A cysteine sits in a loop just ahead of a helix, with a valine and a tyrosine next in line. It marks the site on this target, a transcriptional regulator from Phyllobacteriaceae, where a nanobody is modelled to bind. Every structure and every effect on binding described here comes from computation, not experiment.

The target sequence: MTRVLAALSIALSTLYAPTVFSAELVFVEIKGCVYCIRFDRQMAPAYATSEIGKRVPLRRVDLMRRWPDDLKHVERPPYTPVFILVEDGREIGRFLGYRSPRQFNRDLRLMLQKAPLKLAEHLRSSGGGR

The starting nanobody: QVQLQESGGGLVQAGGSLRLSCAASGSNFRILFMGWYRQAPGKEREQVAGITSDGSTNYADSVKGRFTISRDNDTVYLQMNSLKPEDTAVYYCAAIVKERSSPFMLSAYWGQGTQVTVSS

A model of the two together, with the target as the first chain:
């Protein structure tokens, strides 16, 4: 499991478009947002090392920068922070704001419970053979 | 709720200057960031300049040294010097605000845009 390889795979996908199904938790932030900073201190490190965070990596998108082309089917929120679960460029769900690790983990769990079968199978699979 | 109104666009010859203004109005808000964005025909919207409530600024590489963003209370300005035909676009103001009714998050607002046309 290497974060560098995942980043390189994203960079190379425009050349030959591999058929890897993937899911990400899009963290819509802005620089200097106090609620974003609180998330970074309280939750982001734990998420990054968690089992769910390894399978559904955190992706940071600045609300006030150009919206990524691969998220063209995901509506840019009028708020920050917003957490958007995305699979293969499609939004599964989102929740607004960051208050605490307890609130974040509750909202994330509720969102994952409603996830489509394909994402649920991805999350049940072991790291190998994914 | 916040409203943003841009003004100051127009037609100008290459090498000329324009000054854009954007006034924020509404009640029960505090502006944390204001910025200028532009969209040329057939292209995607891009950030031009931004200013935070502490006065820190940032600029797109394509405009550094030619454009200056500044702020006076709830009004932001973009001074555009040494204009080039490639600066032709609709310019949009944007703001990030803290509203009292929305705890644990900040709200983003956009203006309706003002046309800037630079002739060669």
């Amino acid at each position: 499991m290497t974060r560098v390889l995942a980043a390189l795979s994203i960079a190379l996908s425009t050349l030959y478009a591999p058929t890897v199904f993937s899911a990400e938790l899009v963290f819509v932030e802005i620089k200097g947002c106090v609620y974003c900073i609180r998330f970074d201190r309280q939750m982001a490190p734990a998420y990054a090392t968690s089992e769910i965070g390894k399978r559904v990596p955190l992706r940071r998108v600045d609300l006030m920068r150009r919206w990524p082309d691969d998220l063209k089917h995901v509506e840019r929120p009028p708020y920050t922070p917003v957490f958007i679960l995305v699979e293969d460029g499609r939004e599964i769900g989102r929740f607004l704001g960051y208050r605490s690790p307890r609130q974040f983990n509750r909202d994330l769990r509720l969102m994952l419970q409603k996830a489509p079968l394909k994402l649920a199978e991805h999350l049940r699979s072991s790291g190998g053979g994914r | 709720q916040v409203q943003l109104q841009e003004s100051g666009g127009g037609l100008v010859q290459a090498g000329g200057s324009l000054r854009l203004s954007c006034a924020a109005s509404g009640s029960n808000f505090r502006i944390l960031f204001m910025g200028w964005y532009r969209q040329a025909p057939g292209k995607e919207r891009e950030q031009v300049a931004g200013i935070t409530s502490d006065g820190s600024t940032n600029y797109a590489d394509s405009v550094k040294g030619r454009f200056t963003i500044s702020r006076d209370n709830d009004t932001v300005y973009l001074q555009m010097n040494s204009l080039k035909p490639e600066d032709t676009a609709v310019y949009y103001c944007a703001a990030i605000v803290k509203e009292r009714s929305s705890p644990f998050m900040l709200s983003a607002y956009w203006g309706q845009g003002t046309q800037v046309t630079v002739s060669s």

Residues are numbered sequentially along each chain, not by an antibody scheme. At the start, the binder's CDR3 loop lies against the target's Cys33, Tyr35, Pro78 to Thr80 and Leu96 to Arg99. In the binder's framework, Tyr37 and Trp110 meet the target's Met64, and Glu44 forms a salt bridge with its Arg66. Each round is compared with the parent, the best design so far.

## Round 1: M105W

The M105W variant shows better predicted binding. The binder's Met105, in CDR3, rests against the target's Tyr79, Leu96 and Gly97. Tryptophan keeps Tyr79 and Leu96 while giving up Gly97, and the backbone of the binder's Pro103 gains a hydrogen bond to the target's Tyr35. A broad, rigid ring probably covers this greasy patch better than a flexible methionine. This variant becomes the parent.

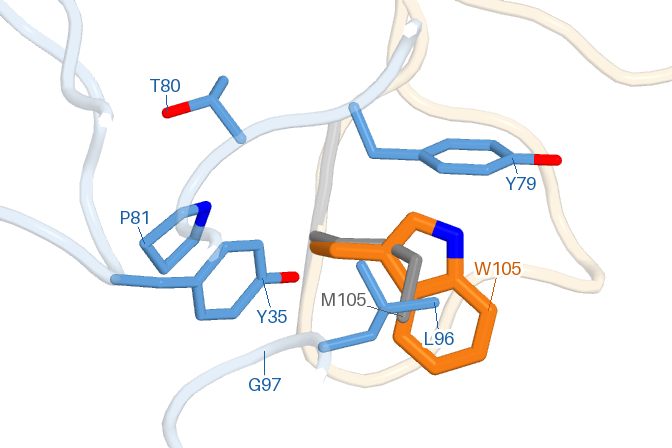
M105W, with the old side chain in gray, the new one in orange and target residues, including Tyr79, Leu96 and Gly97, in blue. The close-ups each come from a single predicted structure, whose polar contacts are dashed; a bond that most other predictions lack is treated as absent in the text.

## Round 2: K98E

Computed scoring places K98E below the parent. Lysine and glutamate at this CDR3 position both only graze the target's Tyr35, and the binder's Trp105 picks up a contact with the target's Gly97. The charge reversal may matter, but the contacts do not explain the loss.

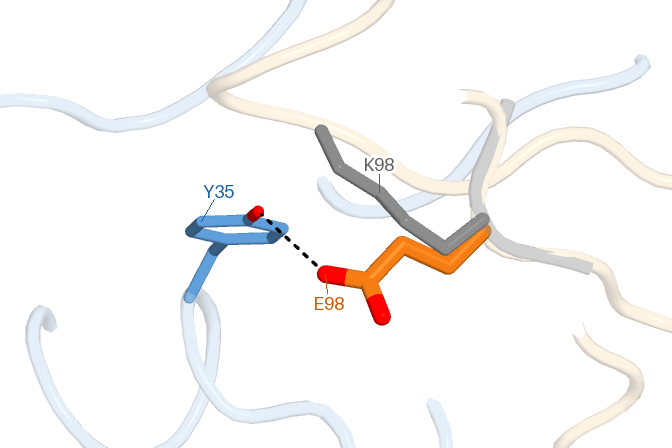
K98E beside the target's Tyr35.

## Round 3: S107Y

With S107Y, the binder is expected to grip the target far worse. The small Ser107 of CDR3 sits against the target's Tyr79, and with tyrosine in its place the complex cannot be modelled reliably. There may be too little room for a ring where the loop runs so close to the target.

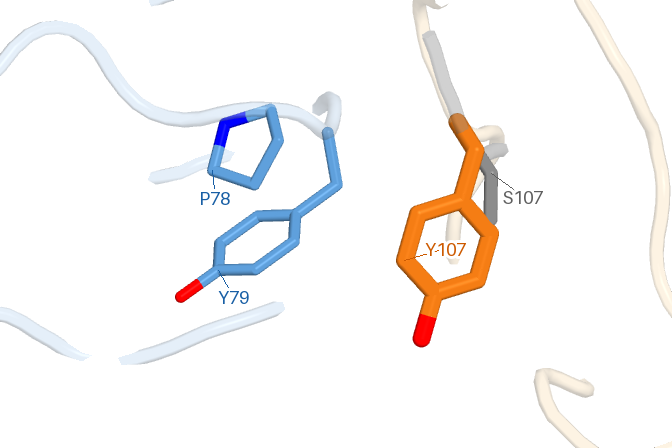
S107Y near the target's Pro78 and Tyr79.

## Round 4: W105K

The W105K variant shows much poorer predicted binding. Tryptophan covers the target's Tyr79 and Leu96, whereas the lysine variant finds no dependable placement. A charged tip is probably a poor match for a patch that accepts both methionine and tryptophan.

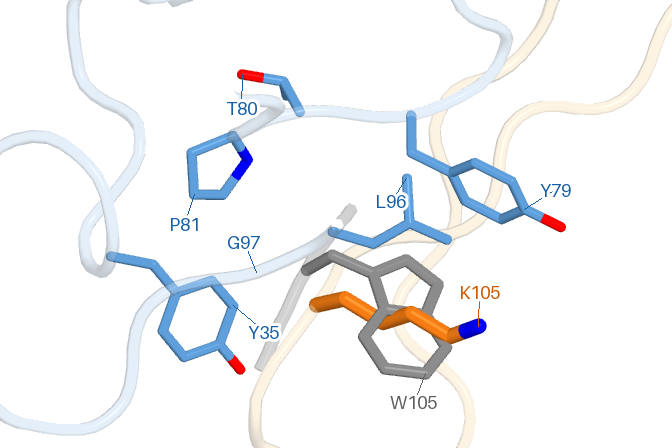
W105K among target residues including Tyr79 and Leu96.

## Round 5: I96T and S107H

In the calculation, I96T with S107H lands far below the parent. The binder's Ile96, in CDR3, touches the target's Ile30 and Met64, but the smaller, polar threonine keeps only Ile30. His107 adds the target's Pro78 to the existing Tyr79 contact.

The framework contacts change too. The binder's Arg45 gains a backbone hydrogen bond to the target's Arg65 and its Ala94 meets Met64, while Glu44 loses its salt bridge and packing with Arg66. The binder may be sitting differently, and either replacement could be responsible.

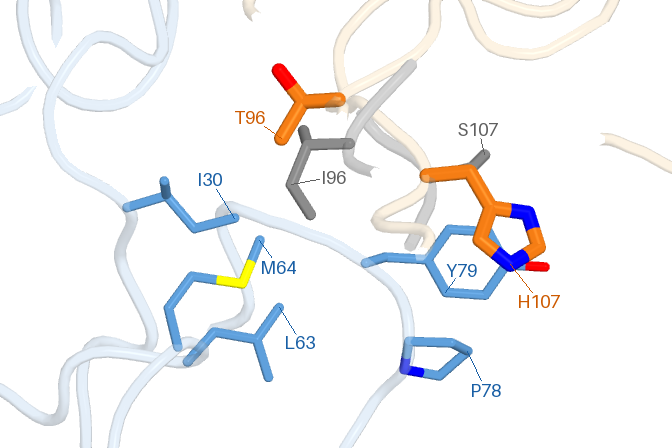
I96T and S107H with the target's Ile30, Met64, Pro78 and Tyr79.

## Round 6: S102L

With S102L, the modelled grip is weaker. Ser102 in CDR3 just brushes the target's Tyr35, and leucine makes no lasting contact. Elsewhere, the binder's Phe33 gains contact with the target's Met64 and Lys98 with Tyr35, while Glu44 stops leaning on Arg66. A greasy side chain without a partner probably offers little, though these mixed changes leave the cause unclear.

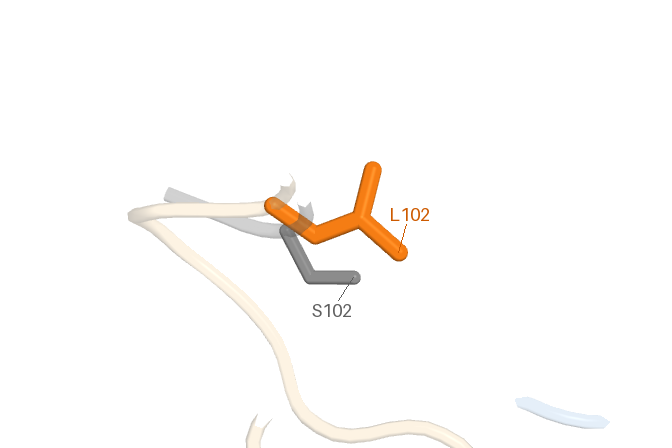
S102L, with no target residue close enough to be drawn.

## Round 7: K98L

The K98L variant shows poorer predicted binding. Like lysine, leucine makes only glancing contact with the target's Tyr35. Both an acidic and a neutral replacement now fall short, which hints that lysine's charge or long reach is useful, although no contact shows why.

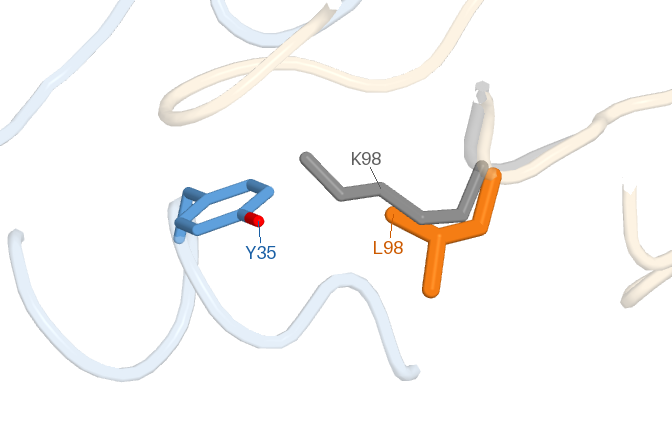
K98L beside the target's Tyr35.

## Round 8: I96G and L106N

Computed scoring puts I96G with L106N far below the parent. The binder's Ile96 meets the target's Ile30 and Met64. Its Leu106 nestles against Cys33, Tyr35 and Thr80, with a backbone-to-backbone hydrogen bond to Thr80. The variant yields no trustworthy model of the complex. Removing one hydrophobic side chain and making another polar plausibly strips the middle of the interface, but the two effects cannot be separated.

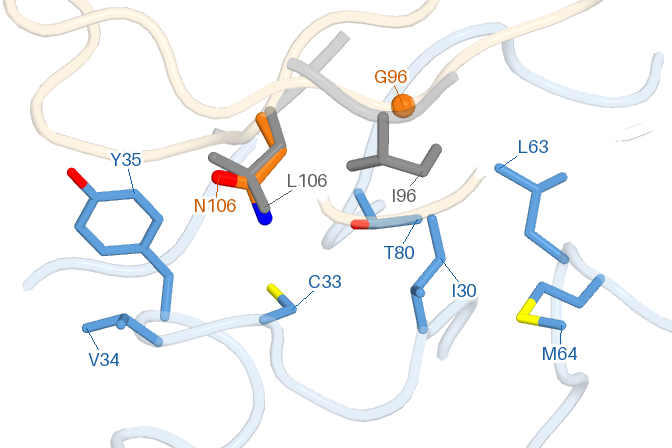
I96G and L106N with target residues including Ile30, Cys33, Tyr35, Met64 and Thr80.

## Round 9: I31V and T52Y

With I31V and T52Y, the binder is predicted to hold the target better. Position 31 in CDR1 has no stable target contact as either isoleucine or valine. In CDR2, Thr52 has none either, but tyrosine reaches the target's Ile30 and Lys31, where a ring can lie against nonpolar carbon chains. The binder's Lys98 also settles against the target's Tyr35. The ring's new contacts are a plausible explanation, though this round does not isolate them. Both replacements carry forward.

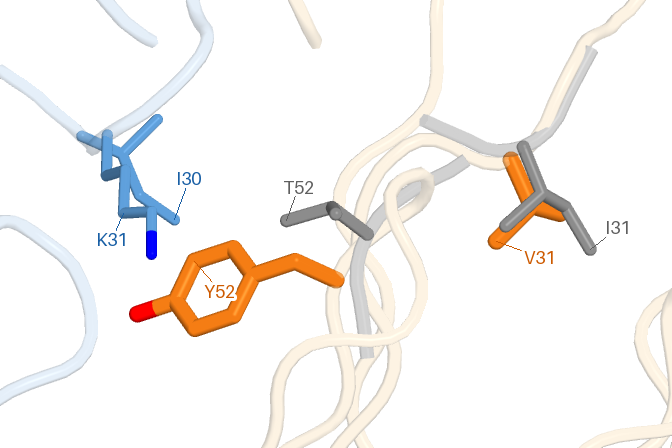
I31V and T52Y, shown with the target's Ile30 and Lys31.

## Round 10: F33L and P103R

The variant with F33L and P103R shows much poorer predicted binding. The binder's Phe33, in CDR1, presses against the target's Ile30 and Met64, which leucine hardly reaches. Arg103 keeps proline's backbone hydrogen bond to the target's Tyr35, but the binder's Lys98 loses its packing there. The cost could come from the missing ring, from a looser CDR3 without proline, or from both.

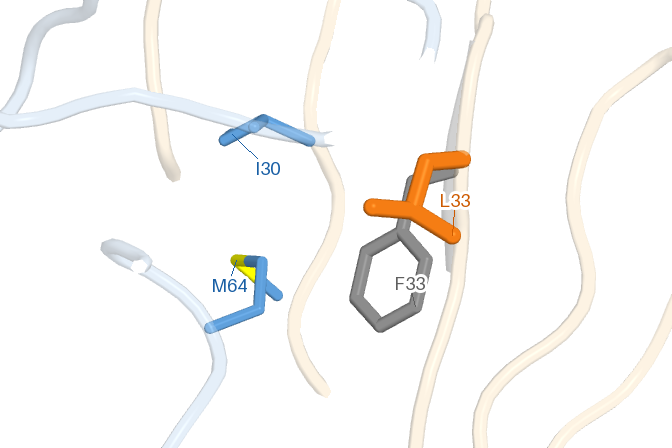
F33L beside the target's Ile30 and Met64.

## Round 11: Y52D

The calculation ranks Y52D below the parent. Aspartate loses tyrosine's contacts with the target's Ile30 and Lys31, and the binder's Lys98 comes away from Tyr35. An acid might seem a natural partner for Lys31, yet no steady pairing forms. Reach and nonpolar surface appear to matter more here.

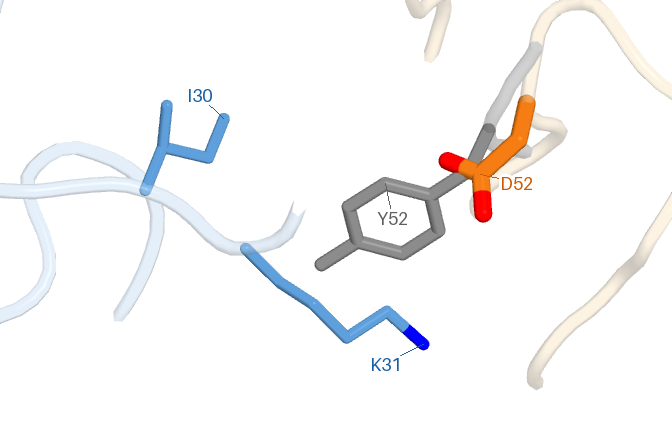
Y52D near the target's Ile30 and Lys31.

## Round 12: L106T

With L106T, the binder is expected to grip less well. Threonine keeps the contacts with the target's Cys33 and Tyr35 and the backbone pairing with Thr80. It trades leucine's packing against Thr80 for extra hydrogen bonds to that residue. These apparently do not repay the lost hydrophobic bulk, perhaps because a polar group must shed water to form them.

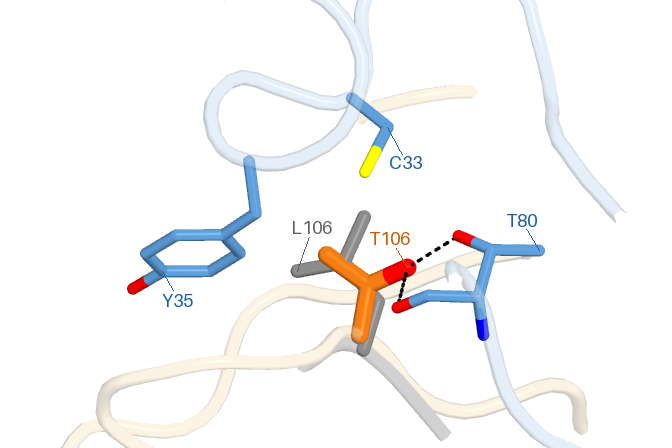
L106T with the target's Cys33, Tyr35 and Thr80.

## Round 13: I96L and P103S

The variant with I96L and P103S shows poorer predicted binding. Leu96 of the binder keeps the target's Ile30 but exchanges Met64 for Thr80. Ser103 loses the backbone hydrogen bond to the target's Tyr35, although the neighboring Phe104 gains contact with that ring. Either the altered branching at 96 or the loss of proline's stiffness could account for the result.

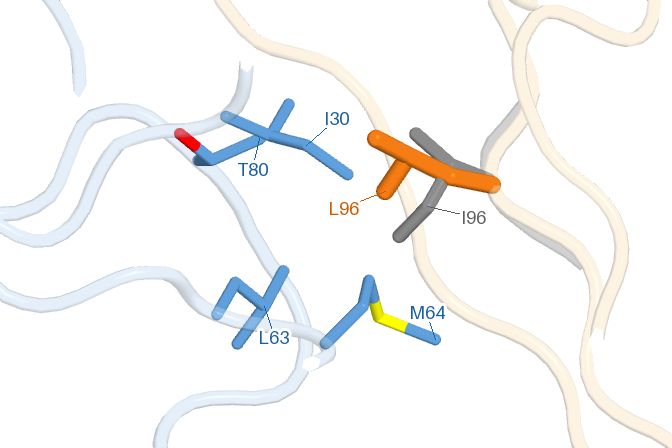
I96L with the target's Ile30, Leu63, Met64 and Thr80.

## Round 14: Y52F and L106F

Computed scoring places Y52F with L106F above the parent. Phe52 holds the same contacts with the target's Ile30 and Lys31 as tyrosine, so the hydroxyl seems dispensable. Phe106 keeps Cys33, Tyr35 and the backbone bond to Thr80, and its side chain now meets Val34 instead of Thr80. The binder's Leu32 also gains contact with the target's Cys33, and Phe104 with Tyr35. Fuller hydrophobic coverage around the cysteine may explain the gain, but neither replacement is tested alone. The pair joins the parent.

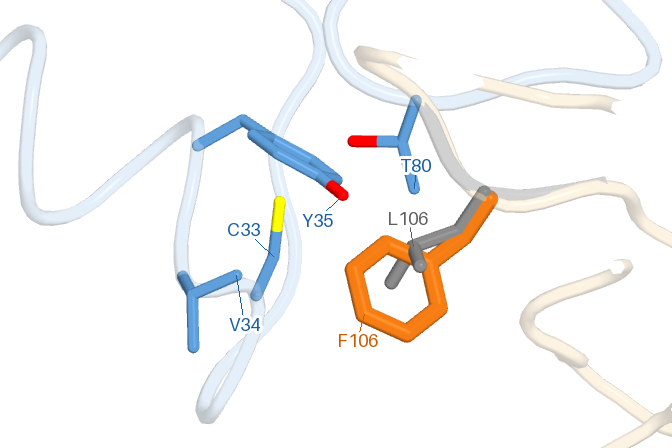
L106F with the target's Cys33, Val34, Tyr35 and Thr80.

## Round 15: K98I and W105L

With K98I and W105L, the predicted grip is far weaker. In the parent, Lys98 lies against the target's Tyr35 and Trp105 against Tyr79 and Leu96. The variant has no reliable modelled position on the target. The loss fits the earlier rounds at both positions, but cannot be assigned to either.

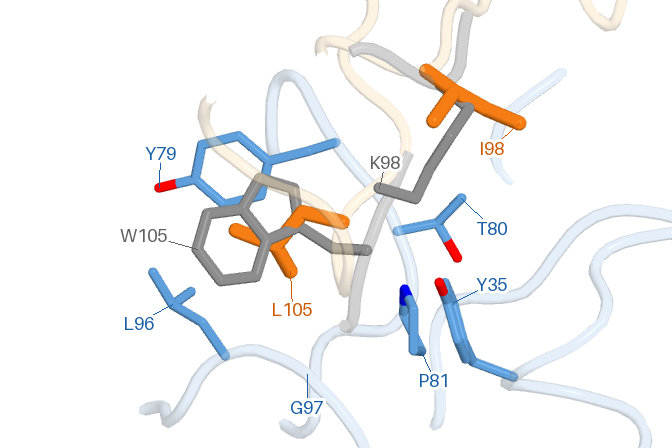
K98I and W105L with target residues including Tyr35, Tyr79 and Leu96.

## What this target wants

The best design comes from round 14 and differs from the start by I31V, T52F, M105W and L106F. Its predicted binding is far better than the starting nanobody's, and its interface is modelled with confidence.

The final sequence: QVQLQESGGGLVQAGGSLRLSCAASGSNFRVLFMGWYRQAPGKEREQVAGIFSDGSTNYADSVKGRFTISRDNDTVYLQMNSLKPEDTAVYYCAAIVKERSSPFWFSAYWGQGTQVTVSS

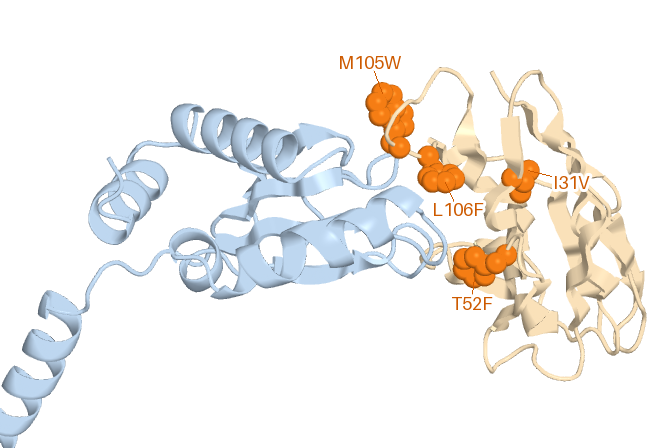
The final complex, with the target in pale blue, the binder in pale orange and side chains that differ from the start as orange spheres.

The predictions favor large nonpolar side chains on a CDR3 whose backbone hydrogen-bonds to the target's Tyr35, Pro78, Thr80 and Tyr98. Tryptophan at binder position 105 suits the target's Tyr79 and Leu96, and the best design uses phenylalanine at 106 against Cys33, Val34 and Tyr35. Position 107 appears to need a small residue such as serine.

In CDR2, the models favor an aromatic ring at 52 against the target's Ile30 and Lys31, with the binder's Asp54 and Ser56 supplying polar partners for that lysine. The target's Met64 is covered by the binder's Phe33, Tyr37, Ile96 and Trp110, and Arg66 pairs with Glu44.

Lys98 and Ser102 are worth keeping in the binder, as are Phe33, Ile96 and Pro103, though those three are changed only in pairs. The predictions disfavor lysine at 105, aspartate at 52 and bulk at 107, as well as trading hydrophobic contact at 106 for more hydrogen bonds.